# A minibinder against a Bacteroidota STAS/SEC14 domain-containing protein

Target, a STAS/SEC14 domain-containing protein from unclassified Bacteroidota (possibly a single domain of it): MTANDILFDQDFLTIYINPDQHLVKLKWKKFATSDQFREGLNVALEAVIEHNAKFWLANLKNMEAILPADEEWAANVWFPKIAATGIQKMAIVTSLDYFNNTSVKKIISTAQPVISFETKYFVDVKDAKAWLEL

Starting binder: QFSPEERLKEALEQFEYPKQMVKEFFKENPNADKEEIKLILKQLENKRKYLEEAEDEVIKANQ

Here is the predicted structure of the unmutated complex.
Amino acid sequence: MTANDILFDQDFLTIYINPDQHLVKLKWKKFATSDQFREGLNVALEAVIEHNAKFWLANLKNMEAILPADEEWAANVWFPKIAATGIQKMAIVTSLDYFNNTSVKKIISTAQPVISFETKYFVDVKDAKAWLEL
Amino acid sequence: QFSPEERLKEALEQFEYPKQMVKEFFKENPNADKEEIKLILKQLENKRKYLEEAEDEVIKANQ
């Protein structure tokens, strides 16, 4: 692993960019409000666009429940935007929280018709990194 | 940026949606493992505690 640049660093989320690996990485750290959730995803999307990222690693391990309106927004508004970028692989390290895990799977299932990239779930960050060949 | 009332509204939603998911979990999993049930109920209780904190903030703000 090479050093990552920090693009966004708040108590609920840190976003990293590694240009050499074409990677945007998100580490969700705690409960995020609706505004924080949407802000975090939009900042990461802009990073994907600006840096021509190909790989996405979202670590949701400590993230908590997502509200129904935010599920709908993510699936129907955010996902079509990320699907229009150069992203090829999206690795998701699943939350320990049952409710977040359920919501994330619903988001991905709802967005499936627009997803043209590979998406895979992992329990451990190590396995996600191996799948992305990092 | 959230007022106590706005935080309370969000906390209510953060409890009610998981509560509905728990009802659906038991309906779909009548023979669920005891340890899995304990974990899910503990996670729901944590959301109830967050709601209680938000309620207390509104009470304090109106004093």

All structures and changes in binding described here were computed rather than measured.

## 1. Q43M

Q43M was predicted to hinder binding severely relative to the starting design, which remained the template (the best design so far). Gln43, in the binder's second helix, had hydrogen-bonded to the target backbone at Leu96 and Tyr98 while resting against Asp97 and Phe99. Methionine is similar in size but lacks the amide, which probably explains why the variant could not be placed reliably.

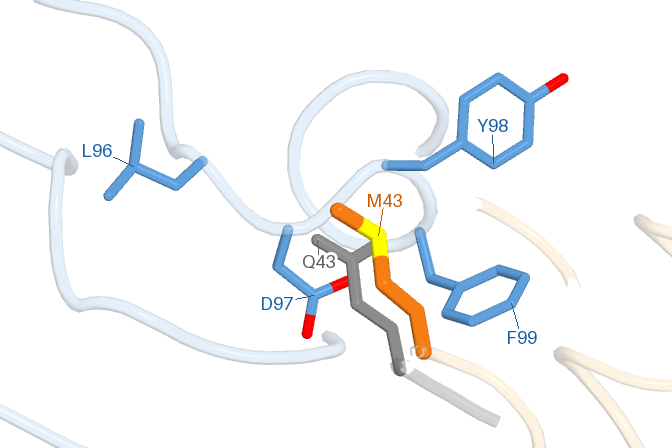
Q43M beside target Leu96, Asp97, Tyr98 and Phe99, with the old side chain gray, the new one orange and target residues blue. These views use one predicted model apiece and draw its polar contacts as dashes; the text goes by what most predictions agree on, which may be fewer bonds.

## 2. P18E+I40L

With P18E+I40L present, the binder's modelled hold loosened greatly. Pro18, in the first helix, had touched target Phe99, and Ile40, in the second, had met Tyr98 and Phe99. Either a charge or a differently branched side chain might disturb this aromatic patch, but the pose was uncertain and the effects could not be separated.

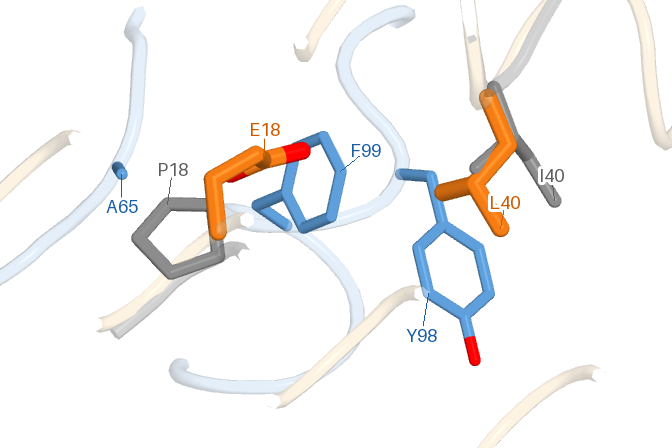
P18E+I40L laid onto the template's pose, near target Ala65, Tyr98 and Phe99.

## 3. Q43N

The predicted change in binding for Q43N was a decrease. No dependable pose emerged, although the loss was milder than with methionine. Asparagine kept the amide but was one methylene shorter, suggesting that bonding to the target backbone at Leu96 and Tyr98 required reach as well as polarity.

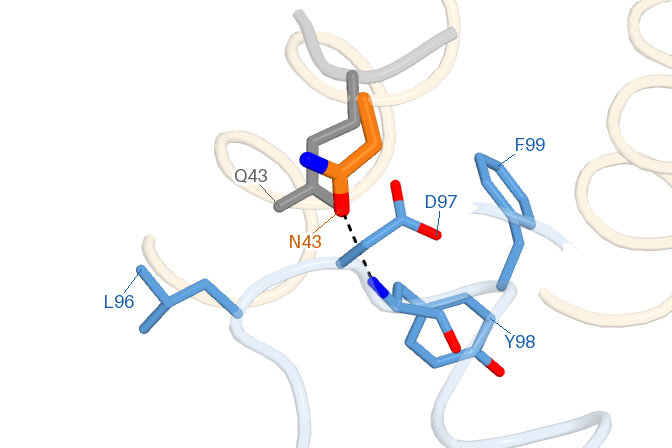
Q43N beside target Leu96, Asp97, Tyr98 and Phe99.

## 4. Q14S

Following Q14S, the computed complex was less stable. Gln14, in the first helix, had lain against target Phe31 and Leu67 and hydrogen-bonded to the backbone of Ala65. Serine was probably too small to keep these contacts, though the variant's position on the target was unresolved.

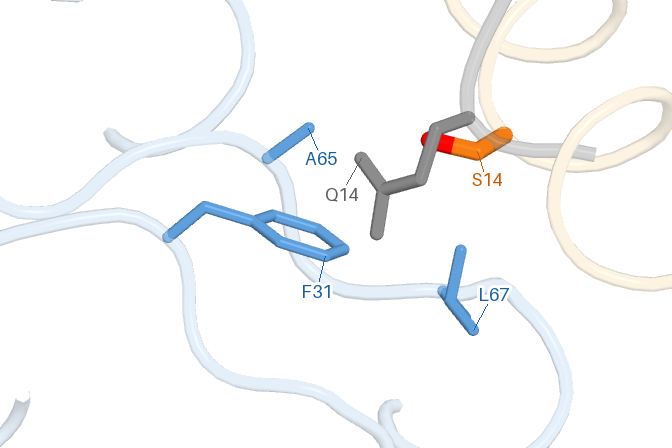
Q14S near target Phe31, Ala65 and Leu67.

## 5. E13F

E13F yielded a binder predicted to grip the target less firmly than the template did. Glu13, in the first helix, had leaned on target Leu67. Phenylalanine might seem a natural partner for leucine, but no trustworthy arrangement was found, and the contacts did not explain the loss.

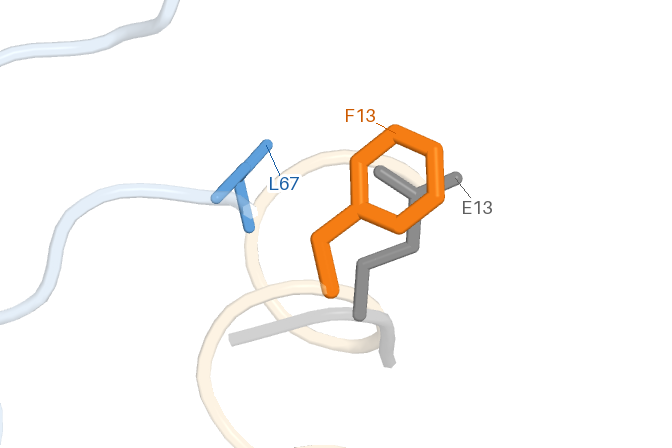
E13F laid onto the template's pose, beside target Leu67.

## 6. K47E

For this binder, K47E was expected to hinder binding greatly. Lys47, in the second helix, had formed salt bridges with target Glu64 and Asp97 and touched Phe99. The variant had no convincing pose, presumably because reversing the charge turned attraction to the acidic pair into repulsion.

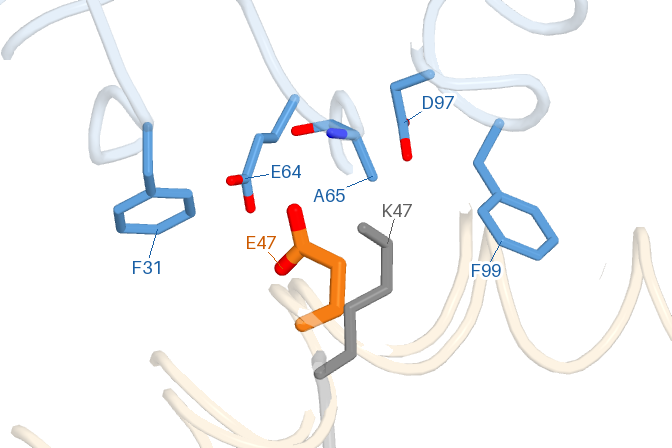
K47E laid onto the template's pose, among target Phe31, Glu64, Ala65, Asp97 and Phe99.

## 7. Q14V

With Q14V in place, the predicted hold stayed about the same, and the template kept its glutamine. Val14 gave up the hydrogen bond to target Ala65 but still nestled against Phe31 and Leu67. Taken with the serine variant, this suggested that covering these hydrophobic residues mattered more than that bond.

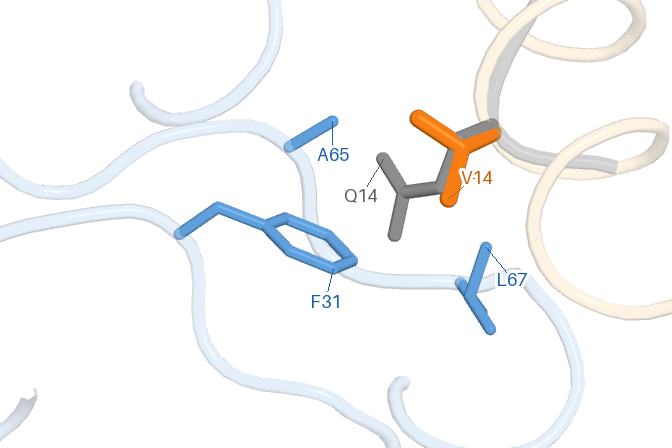
Q14V near target Phe31, Ala65 and Leu67.

## 8. I40L+Q43A

The computed effect of I40L+Q43A was a large decrease in binding. Alanine removed the amide that had engaged the target backbone at Leu96 and Tyr98, while leucine reshaped the side chain facing Tyr98 and Phe99. No pose was well supported. Earlier results made the loss of Gln43 a plausible cause, but a contribution from Leu40 could not be excluded.

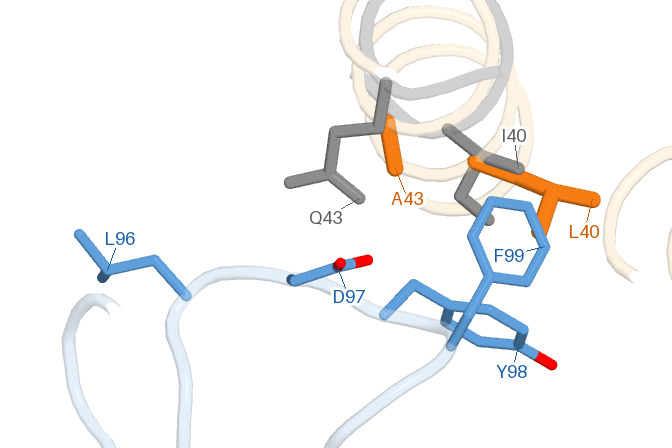
I40L+Q43A near target Leu96, Asp97, Tyr98 and Phe99.

## 9. Y17R+Q43Y

Following Y17R+Q43Y, the modelled complex was far less stable. Tyr17, in the first helix, had rested on target Pro68 and Glu71 and hydrogen-bonded to the latter. Arginine could in principle pair with Glu71, but it arrived with a bulky ring in place of the binder's Gln43. With the pose in doubt, its own effect remained unknown.

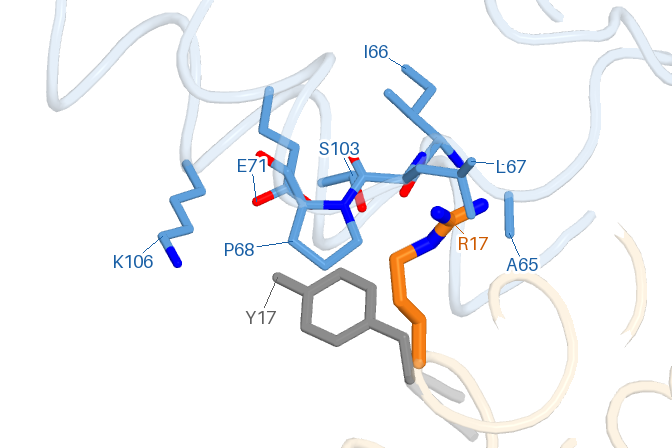
Y17R laid onto the template's pose, near target Ala65, Ile66, Leu67, Pro68, Glu71, Ser103 and Lys106.

## 10. M21E+K47F

M21E+K47F gave a binder predicted to grip much less firmly than the template. Met21, in the first helix, had covered target Phe99 and Thr102, a largely nonpolar surface likely to disfavor glutamate. Phe47 offered no polar group to target Glu64 and Asp97, the former partners of Lys47. Either replacement could have been responsible, and the binder's placement was unreliable.

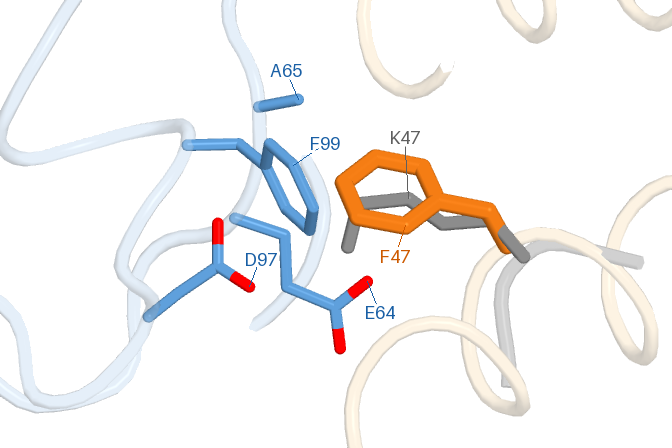
K47F laid onto the template's pose, near target Glu64, Ala65, Asp97 and Phe99.

## 11. L44R

L44R was predicted to hinder binding severely. Leu44, in the second helix, was among the nonpolar side chains surrounding target Phe99. A long, charged arginine probably fitted this cluster poorly, though no credible pose was available to show it.

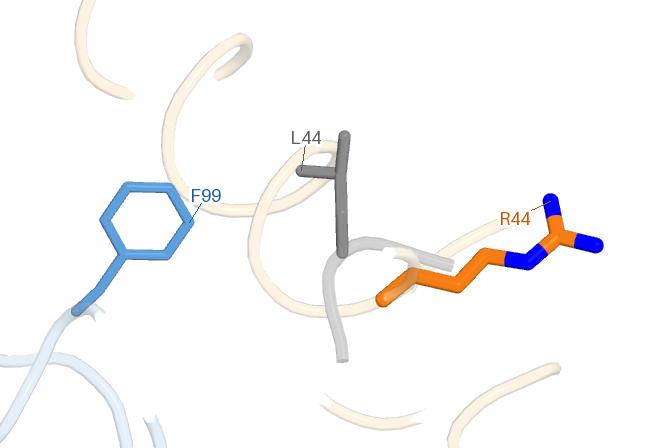
L44R beside target Phe99.

## 12. E10Q+K47Y

With E10Q+K47Y present, the modelled hold tightened, and this variant became the template. Tyr47 lost the lysine's salt bridges but lay against target Glu64, Ala65, Asp97 and Phe99, hydrogen-bonding to Asp97 and the Ala65 backbone. In the first helix, Glu10 had touched target Thr33 and Leu67 and bonded to the Ser34 backbone, whereas Gln10 met only Phe31 and Thr33.

Tyrosine's combination of ring and hydroxyl plausibly suited this partly aromatic, partly acidic site. Removing the charge at position 10 might also have helped, since neither replacement was tried alone.

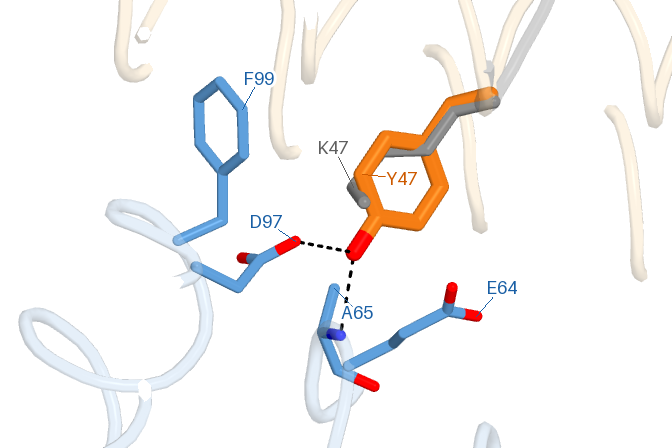
K47Y among target Glu64, Ala65, Asp97 and Phe99.

## 13. I40A+Q43H

The predicted change for I40A+Q43H was a large decrease in binding from the new template. Alanine shrank the side chain facing target Tyr98 and Phe99, and histidine's rigid ring perhaps could not reproduce the backbone bonds of the binder's Gln43. The docking was uncertain, and the loss could not be assigned to either replacement.

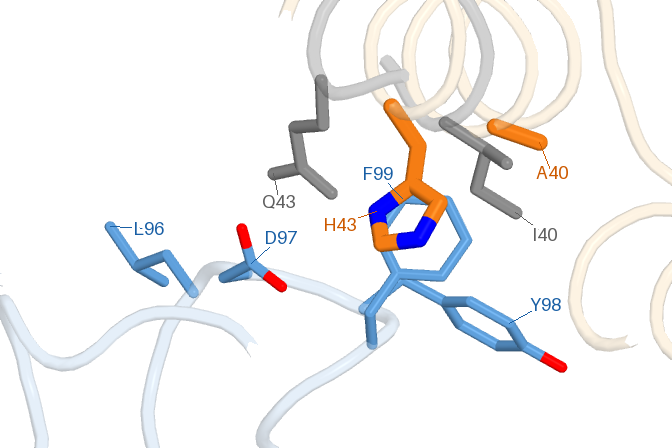
I40A+Q43H laid onto the template's pose, near target Leu96, Asp97, Tyr98 and Phe99.

## 14. Y47I

Following Y47I, the computed complex was much less stable and had no well-defined pose. Isoleucine lacked both the ring and the hydroxyl with which Tyr47 had engaged target Glu64, Ala65, Asp97 and Phe99. Together with the lysine, glutamate and phenylalanine designs, this suggested that the position needed a long side chain able to donate a hydrogen bond.

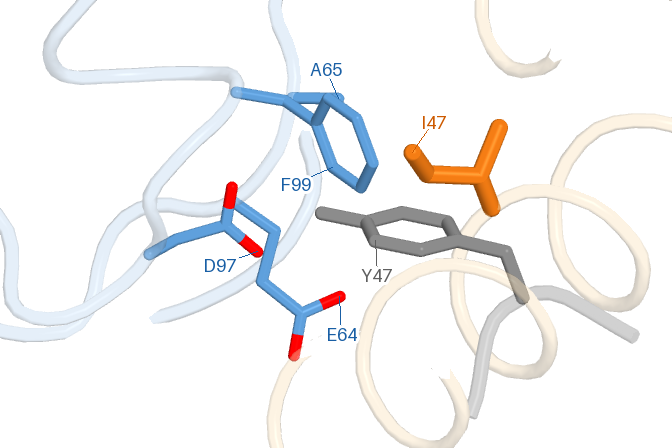
Y47I among target Glu64, Ala65, Asp97 and Phe99.

## 15. N46K

N46K yielded a binder predicted to grip far more firmly, and it became the template. Asn46, in the second helix, had made no lasting contact with the target. The longer, positively charged Lys46 formed salt bridges with target Glu64 and Asp97. The gain probably came from restoring the charge pairing once supplied by Lys47, now with Tyr47 alongside.

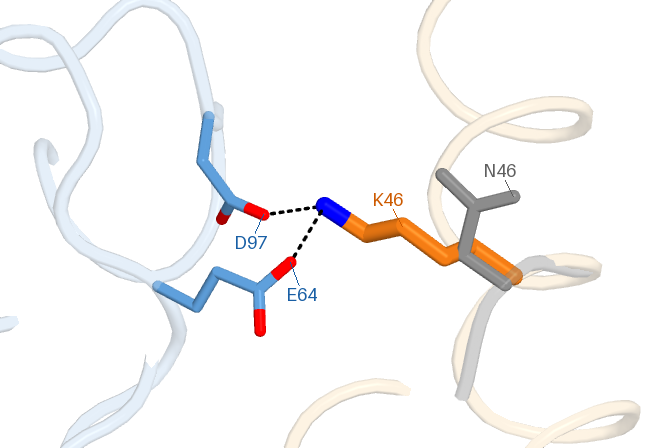
N46K beside target Glu64 and Asp97.

## 16. Q10I

For this binder, Q10I was predicted to be roughly neutral for binding and was not carried forward. In the current template Gln10 only grazed target Thr33, while Ile10 settled against Phe31. The tolerance of both polar and hydrophobic side chains suggested a peripheral position.

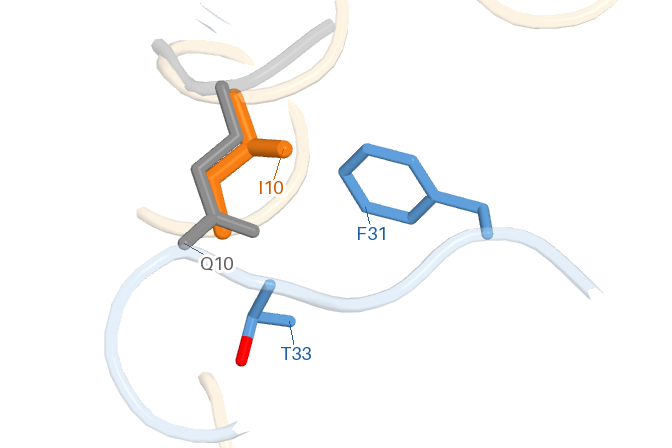
Q10I near target Phe31 and Thr33.

## 17. P18N

With P18N in place, the predicted hold tightened, and the replacement was kept. Asn18 touched target Phe99 just as proline had, so the differences lay elsewhere. The binder's Gln14 left target Phe31, moved against Ala65 and gained hydrogen bonds to the backbone of Ile66 and Leu67, while the binder's Ile40 lost contact with Phe99.

Removing a proline may have let the first helix settle more favorably. The earlier P18E variant also removed it, but introduced a charge and carried I40L, so it did not test this idea cleanly.

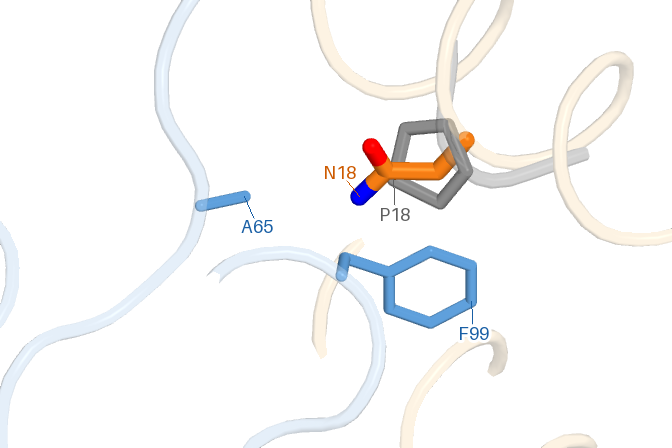
P18N near target Ala65 and Phe99.

## What the target wants from a binder

The best design carried E10Q+P18N+N46K+K47Y. It had a confidently modelled interface and was predicted to bind far better than the starting design.

Its sequence: QFSPEERLKQALEQFEYNKQMVKEFFKENPNADKEEIKLILKQLEKYRKYLEEAEDEVIKANQ

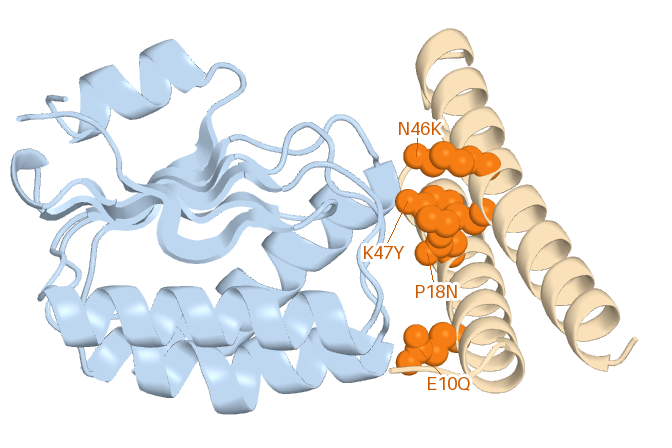
The whole final complex, with the target pale blue, the binder pale orange and the side chains that differ from the start as orange spheres.

The predictions favored a binder that surrounded target Phe99 and Tyr98 with mostly nonpolar side chains: Met21, Val22 and Leu44 on the former, Phe25 and Ile40 on the latter. Charged replacements at binder positions 18, 21 and 44 all appeared in much poorer variants, although only L44R was tried alone. At position 18, neutral asparagine was preferred to proline.

Beside this patch, the models favored glutamine at position 43, whose amide reached the target backbone at Leu96 and Tyr98. Every variant that replaced it fared worse. The target's acidic Glu64 and Asp97 were best served by Lys46 for charge and Tyr47 for packing and hydrogen bonding, and the predictions argued against an acidic or aliphatic residue at position 47.

Along the first helix, the models favored enough bulk at position 14 to cover target Leu67, with glutamine or valine preferred to serine, and glutamate over phenylalanine at position 13. Tyr17 kept its contacts with target Pro68 and Glu71 but was never replaced alone, while position 10 accepted glutamine or isoleucine about equally.